# Designing a minibinder against a four-helix bundle protein from Polyangium

Target sequence: MAGDAAGVAEQIERKDSDLARQLRRAMHSVALNTAEGAGNVAGHKRQRYQSALGSACEVLACIQVAQAMRYIGGVDARVLERMDHVIATLGRLVYRRTS

Starting binder: SSAVFRKYDRIRSRFGKTPSSKLRFIAFYADVFLYVIERLIERVEEEAKKSKDEEEKKEKEEKIKAVEKLREELLELLYEVYEESEKEAEKLQQ

The predicted pose of the binder on its target:
């Protein structure tokens, strides 16, 4: 996850430390599971990418909920677009073989 | 019209190639999003009940309503996806 998402977590921390912690854990999980998926044999790749996908969705959900709660102002559109791209990429890795 | 709706719609257009994969992903995403929403609402409601400051209590309740609106929008989109799934399943059975 990009440093821009880490900056969002810092802003949320000022209003809701539990939500900020949830976001940071999800960000770390995306990075860990994506790296493990890329480095593993084929049989374990999908499982790791599926875990990364869940965490990426959780990152986006935390940010959007923080906006709705007014914990943060606007979020840089590039952060949201990058998250959309990560989610779309992981989704293709997890689901494209199950037509 | 919310940011959630725009994100969801954008992701949906990229996954629209295989209906069953699209529907499984959307259900998975909705579950994660609902979990985040429900956990937050429970915490903020508890804080509002314990608050002795009426302005703080009212502010928390108003913010919760905004999050509940996001939940409703997500559930409406999920309903549309489930209806599409039922139509696709009927075609395959014919």
């Amino acid at each position: 996850m990009a440093g821009d998402a880490a900056g969002v977590a810092e802003q949320i921390e000022r209003k809701d430390s539990d939500l900020a912690r949830q976001l940071r854990r999800a960000m770390h999980s995306v990075a860990l599971n994506t790296a493990e998926g890329a480095g593993n044999v084929a049989g374990h790749k999908r499982q790791r990418y599926q875990s990364a996908l869940g965490s990426a969705c959780e990152v986006l959900a935390c940010i959007q909920v923080a906006q709705a709660m007014r914990y943060i102002g606007g979020v840089d559109a590039r952060v949201l677009e990058r998250m959309d791209h990560v989610i779309a990429t992981l989704g293709r890795l997890v689901y494209r073989r199950t037509s | 019209s919310s940011a959630v709706f725009r994100k969801y719609d954008r992701i949906r257009s990229r996954f629209g190639k295989t209906p069953s994969s699209k529907l499984r992903f959307i259900a998975f995403y909705a579950d994660v999003f609902l979990y985040v929403i429900e956990r937050l609402i429970e915490r903020v409601e508890e804080e509002a009940k314990k608050s002795k400051d009426e302005e703080e209590k009212k502010e928390k309740e108003e913010k919760i309503k905004a999050v509940e609106k996001l939940r409703e929008e997500l559930l409406e989109l999920l309903y549309e996806v489930y209806e599409e799934s039922e139509k696709e399943a009927e075609k395959l059975q014919q």

All structures and effects on binding here are computed predictions, not measurements.

## Round 1: L40I and R43N

In binder helix 2, Leu40 packs against the target's Leu19, Val65 and Met69, while Arg43 forms salt bridges to its Asp16 and Asp18. Given these mutations, the variant is expected to bind far more weakly than the starting design, which remains our reference. No reliable pose emerges. Asparagine lacks arginine's charge and reach, and isoleucine reshapes a hydrophobic contact; either could be responsible.

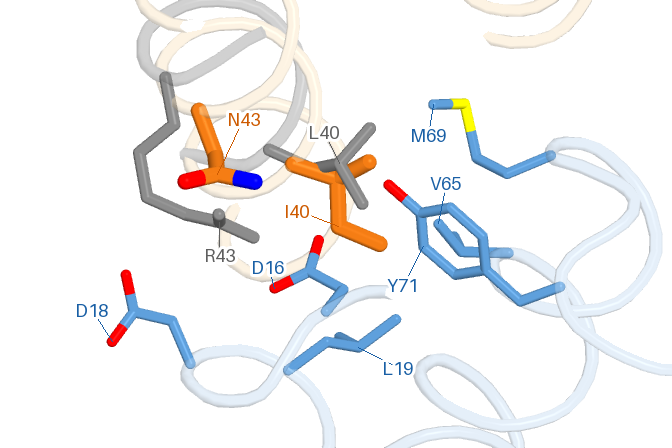
L40I and R43N overlaid on the earlier pose near target Asp16, Asp18, Leu19, Val65 and Met69, with old side chains gray, new ones orange and target residues blue. The close-ups each come from a single predicted structure, whose polar contacts are dashed; the discussion ignores those that don't recur across predictions.

## Round 2: F15L and V44I

Phe15, in binder helix 1, rests on the target's Gly91, and Val44, in helix 2, on its Met69. This binder is predicted to bind much less strongly than the reference and cannot be placed confidently. Both mutations preserve hydrophobicity, so shape may matter, though we cannot yet say at which site.

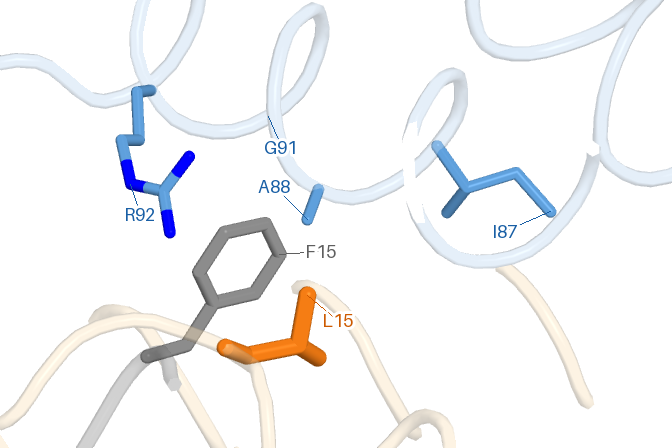
F15L near target Ile87, Ala88, Gly91 and Arg92.

## Round 3: K7D and K63W

Lys7, in binder helix 1, lies against the target's Leu60 and Leu80 and pairs with its Asp84. Lys63, in helix 3, contacts target Met69. With these mutations, predicted association deteriorates sharply, and the pose becomes uncertain. Aspartate could repel Asp84, while tryptophan may be too bulky beside Met69.

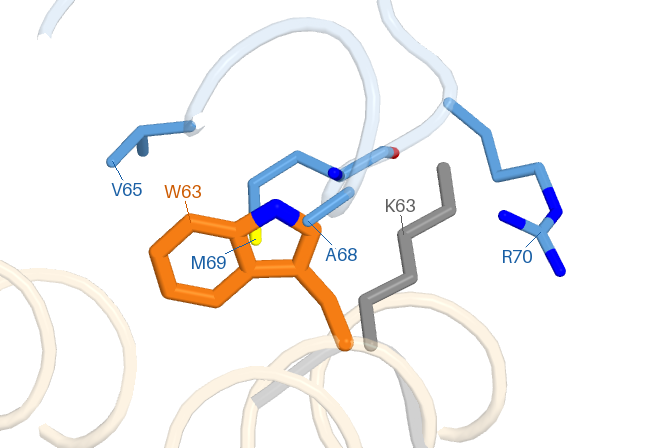
K63W overlaid on the earlier pose near target Ala68, Met69 and Arg70.

## Round 4: K7T and S21E

Binder Lys7 has its contacts with the target's Leu60, Leu80 and Asp84, and Ser21, in helix 2, hydrogen-bonds to the backbone of target Thr98. Per the model, the pair probably enhances recognition greatly, and it becomes the reference.

Thr7 keeps Leu60 and hydrogen-bonds to target Gln64, while Glu21 finds no stable partner. Binder Ile11, Phe28 and Leu70 gain packing, although Phe25 leaves target Tyr95. A short polar side chain at position 7 may let the helices settle better, but its effect is not isolated. The salt bridge there is evidently dispensable.

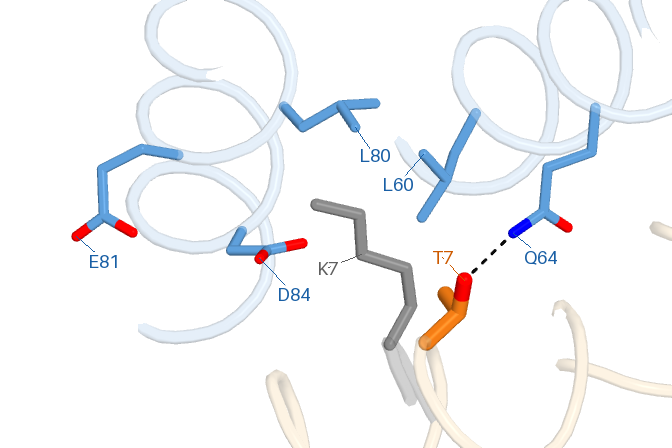
K7T near target Leu60, Gln64, Leu80 and Asp84.

## Round 5: R14F and F25M

Arg14, in binder helix 1, packs on the target's Ala88 and makes a backbone hydrogen bond with its Arg92. Phe25, in helix 2, meets target Ile87. Given these mutations, expected binding falls far short of the reference, with no dependable pose. Losing either a long polar side chain or a rigid ring could unsettle this end of the interface.

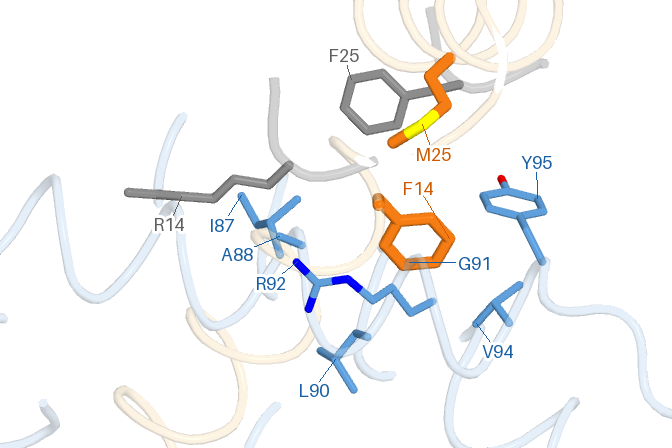
R14F and F25M overlaid on the earlier pose near target Ile87, Ala88, Arg92 and Tyr95.

## Round 6: F15K and R24V

Binder Phe15 now sits against the target's Ala88, and Arg24, in helix 2, against its Tyr95. This binder is computed to bind far more weakly than the reference.

Val24 still reaches Tyr95, but Lys15 makes no lasting contact. Binder Ile11 loses target Asp84 and Ile87, and Thr7 switches its hydrogen bond from Gln64 to Asp84. A charge at position 15 plausibly deprives helix 1 of a hydrophobic anchor.

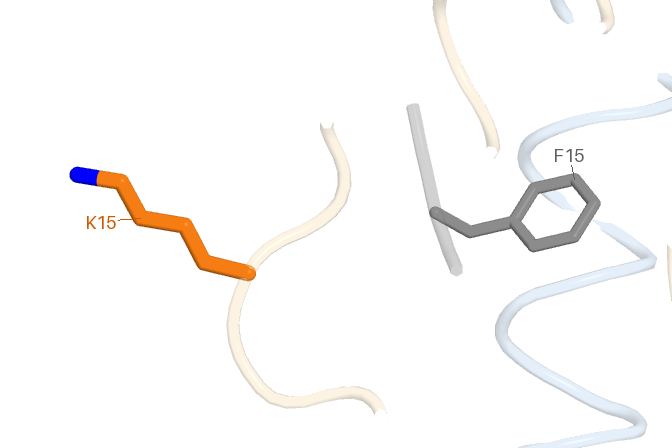
F15K, with the old binder overlaid on the new pose and no target residue close enough to draw.

## Round 7: V32A and Y35L

In binder helix 2, Val32 packs on the target's Cys57 and Glu58, while Tyr35 only grazes its Gln22 and Glu58. With these mutations, predicted association seems to hold, and the reference is unchanged.

Both smaller residues keep the same partners, and packing elsewhere is partly gained and partly lost. Neither position appears to need its original bulk.

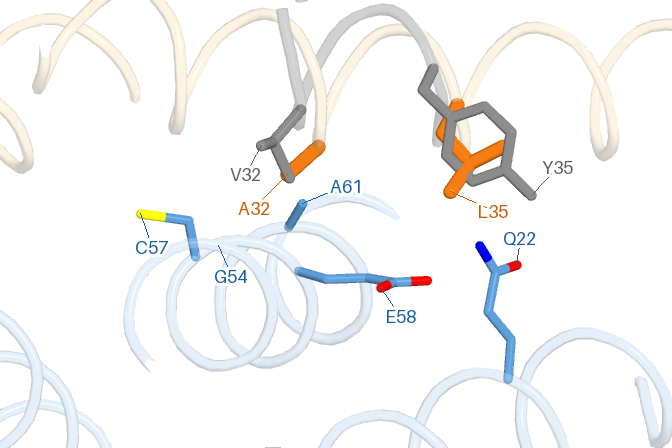
V32A and Y35L near target Gln22, Cys57 and Glu58.

## Round 8: K17L and K63Q

Lys17, in the binder's first loop, has no stable partner. Lys63 packs on the target's Met69 and hydrogen-bonds to its backbone. Per the model, these mutations probably enhance recognition, and both enter the reference.

Gln63 preserves both interactions, so a charge seems unnecessary there. Leu17 brushes target Tyr95, binder Phe25 regains that ring, and binder Ala66 meets target Ala68. Extra nonpolar packing around Tyr95 may help, though the two mutations cannot be separated.

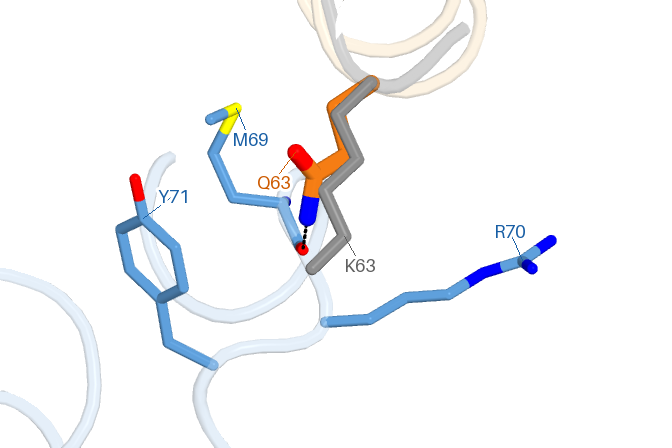
K63Q near target Met69, Arg70 and Tyr71.

## Round 9: F33I and V36A

Midway along binder helix 2, Phe33 covers the target's Ala61 and Gln64, and Val36 its Ala61 and Cys62. Given these mutations, the variant is expected to fall well below the reference in binding. Its placement is unresolved. Shrinking both side chains likely leaves too little to fill the space over the small Ala61.

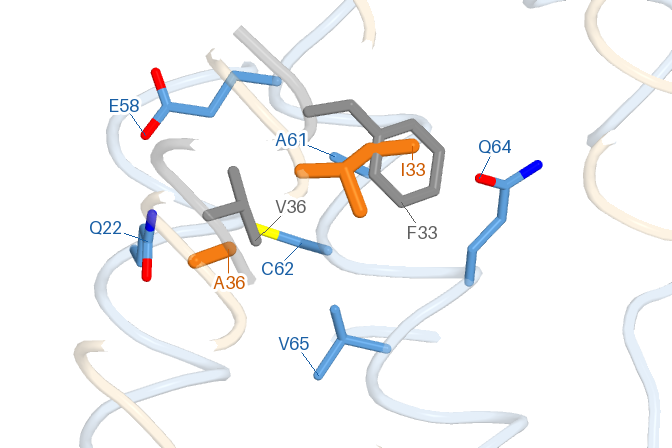
F33I and V36A near target Ala61, Cys62, Gln64 and Val65.

## Round 10: V44T and A66L

Binder Val44 contacts the target's Met69, and Ala66, in helix 3, its Ala68. Predicted binding is much weaker than for the reference.

Thr44 hardly reaches Met69. Leu66 adds target Arg70, but binder Ile11 and Leu40 lose target Ala88 and Leu19, respectively. Threonine has valine's shape with a hydroxyl replacing a methyl, which may suit methionine poorly; added bulk at 66 could also displace the binder.

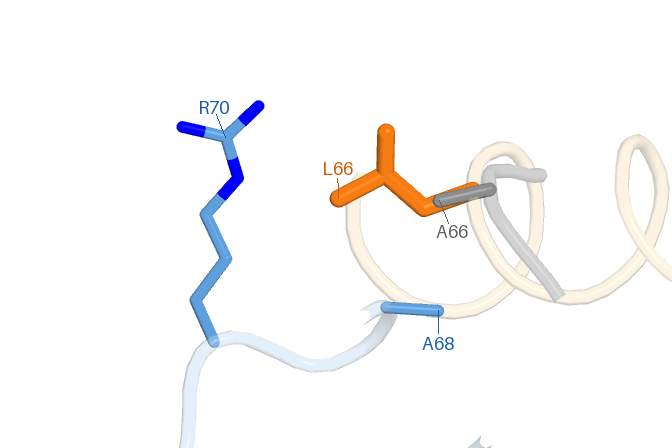
A66L near target Ala68 and Arg70.

## Round 11: R10Q and V44A

Arg10, in binder helix 1, forms a salt bridge with the target's Asp84, and Val44 lies on its Met69. With these mutations, modelled association deteriorates greatly.

Both new residues retain only marginal contact, despite fresh packing by binder Glu21 and Phe25. Neutral glutamine cannot form the ion pair, and alanine is probably too short, so both may contribute.

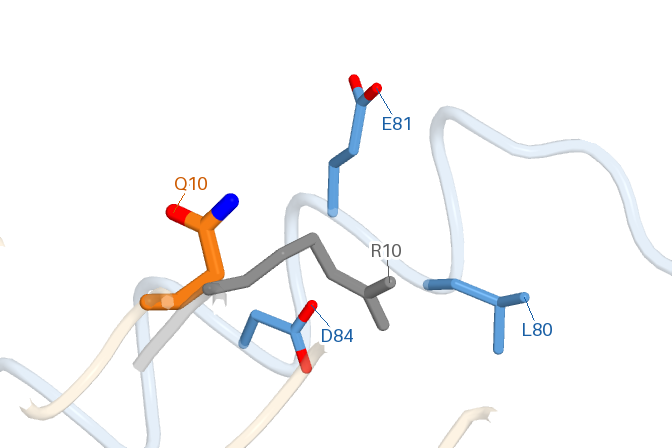
R10Q near target Leu80, Glu81 and Asp84.

## Round 12: F28M and V44L

Phe28, in binder helix 2, lies over the target's Leu53 and Gly54, and Val44 against its Met69. Per the model, the pair probably impairs recognition relative to the reference.

Met28 trades Gly54 for target Cys57. Leu44 keeps Met69, but binder Gln63 loses its hydrogen bond, and Val36 and Leu40 lose some packing. A flat ring may cover glycine better. Every replacement of Val44 so far accompanies a predicted loss, suggesting a close fit, although none is tested alone.

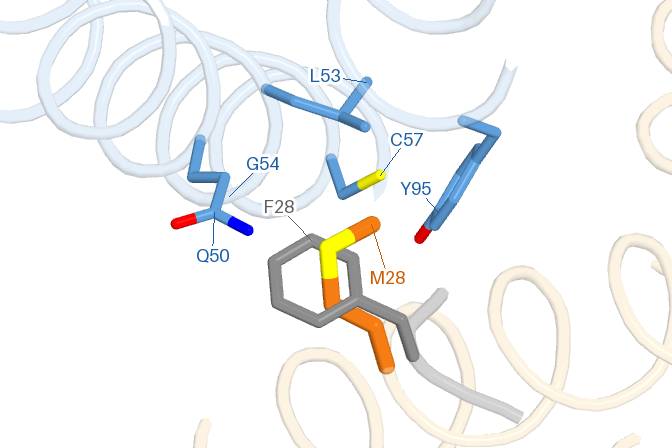
F28M near target Leu53, Gly54 and Cys57.

## Round 13: A3M and Q63A

Ala3, early in binder helix 1, skims the target's Gln64, while Gln63 packs on its Met69 and bonds to that residue's backbone. Given these mutations, expected binding is far below the reference's.

Met3 reaches target Leu80, and binder Arg24 leaves target Tyr95. Ala63 still contacts Met69, but its side chain cannot hydrogen-bond as lysine and glutamine do, a plausible cost.

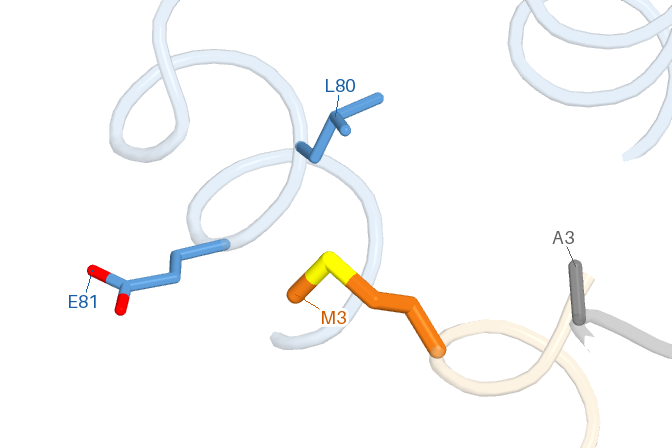
A3M near target Leu80 and Glu81, with the old binder overlaid on the new pose.

## Round 14: L17S and A66F

Binder Leu17 lightly touches the target's Tyr95, and Ala66 packs on its Ala68. This binder is predicted to bind much more weakly than the reference.

Ser17 loses contact, while Phe66 reaches target Ala68 and Arg70. The pose shifts, and binder Ile11 and Phe15 both leave target Ala88. As with leucine, bulk at 66 may lever helix 1 away, though losing Leu17 could also matter.

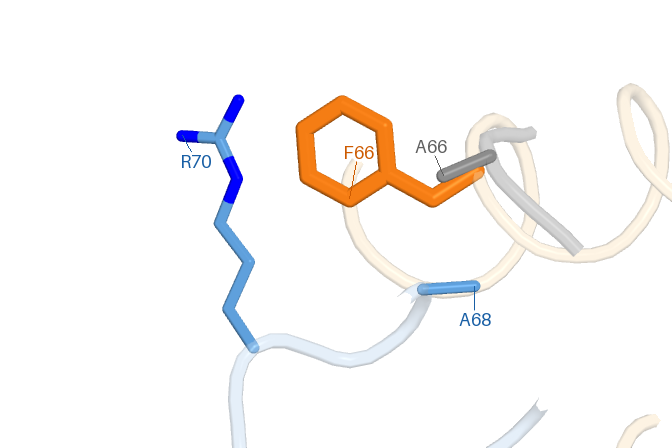
A66F near target Ala68 and Arg70.

## Round 15: Q63F and A66F

Binder Gln63 and Ala66 meet the target's Met69 and Ala68, respectively. With phenylalanine at both, predicted association drops steeply, leaving no trustworthy pose. The rings may crowd this end of the target helix, and Phe63 cannot supply the side-chain hydrogen bond.

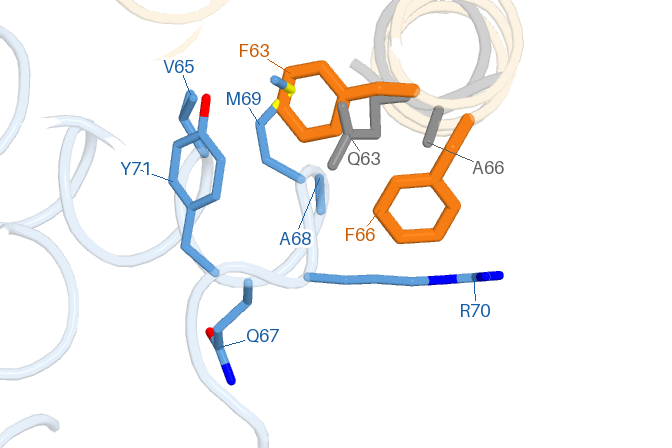
Q63F and A66F overlaid on the earlier pose near target Ala68, Met69 and Arg70.

## Round 16: F15L and A30G

Binder Phe15 packs on the target's Ala88 and Arg92, whereas Ala30, in helix 2, has no regular target contact. Per the model, these mutations probably enhance recognition, and the variant becomes the reference.

Leu15 sits on target Ala88 and Gly91, and Gly30 makes no stable contact. Binder Leu17 and Glu21 now pack on target Tyr95, and Phe25 on target Leu53. Leucine may allow a closer fit while staying hydrophobic; the contacts do not explain glycine's role. F15L also appears in round 2, so that loss probably reflects V44I or the earlier background.

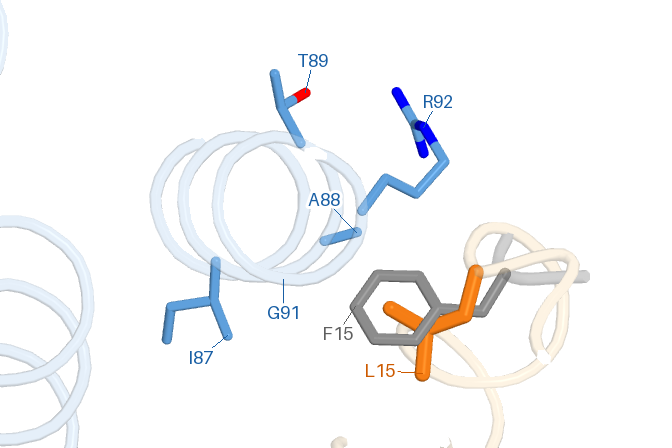
F15L near target Ile87, Ala88, Gly91 and Arg92.

## Round 17: Y8L and F33T

Tyr8, in binder helix 1, makes no consistent target contact, while Phe33 covers the target's Ala61 and Gln64. Given these mutations, the variant is expected to bind far less well than the reference.

Thr33 keeps only Ala61. Other binder aromatics gain packing, but Leu17 loses target Arg96 and Phe25 loses target Gly91. Threonine is probably too small. Leu8 remains off the interface, so any effect is likely indirect.

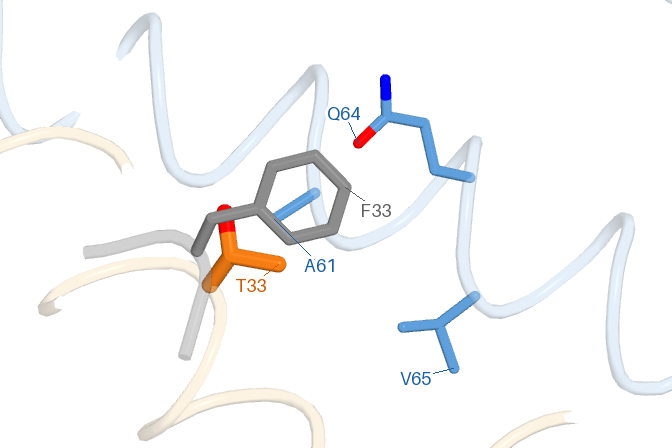
F33T near target Ala61, Gln64 and Val65.

## Round 18: F33T and A66G

Binder Phe33 spans the target's Ala61 and Gln64, and Ala66 now just brushes its Ala68. This binder is predicted to bind more weakly than the reference.

Gly66 stays marginal. Thr33 again loses Gln64, which binder Tyr29 now hydrogen-bonds, and the same Leu17 and Phe25 contacts disappear. That repetition implicates F33T, while the milder loss suggests Y8L adds a cost in round 17.

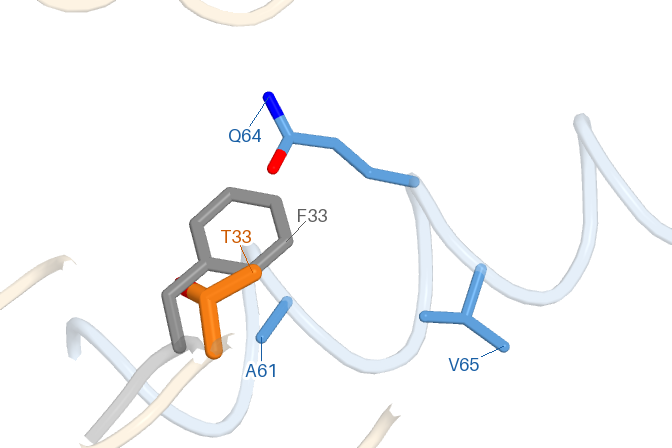
F33T near target Ala61, Gln64 and Val65.

## The final design

The best design comes from round 16 and carries K7T, F15L, K17L, S21E, A30G and K63Q. It is predicted to bind far better than the start, with a confidently modelled interface.

Final sequence: SSAVFRTYDRIRSRLGLTPSEKLRFIAFYGDVFLYVIERLIERVEEEAKKSKDEEEKKEKEEQIKAVEKLREELLELLYEVYEESEKEAEKLQQ

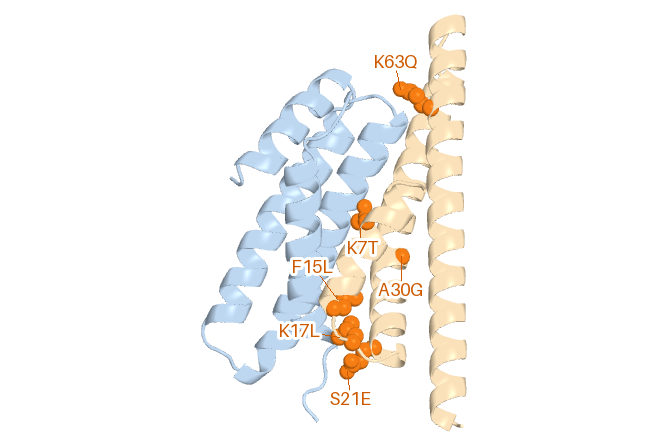
The final complex, with the target pale blue, the binder pale orange and side chains that differ from the start as orange spheres.

## What this target wants

Because mutations come in pairs, these preferences are inferences. The predictions favor a hydrophobic face on binder helix 2: aromatic rings at 25, 28 and 33, then Val36, Leu40 and Val44, running from the target's Tyr95 and Leu53 past Ala61 to Met69. Positions 32 and 35 tolerate smaller residues.

Near the target's Ala88, Gly91 and Tyr95, they favor nonpolar binder residues at 11, 15 and 17, with Arg14 retained. Favored polar pairings join binder Arg10 to target Asp84, Arg43 to Asp16 and Asp18, Thr7 to Gln64, and Gln63 to the backbone of Met69.

On the binder, the predictions argue against aspartate at 7, lysine at 15, aromatic bulk at 63, large residues at 66, shrinking Phe33, replacing Val44 and removing the salt-bridging arginines.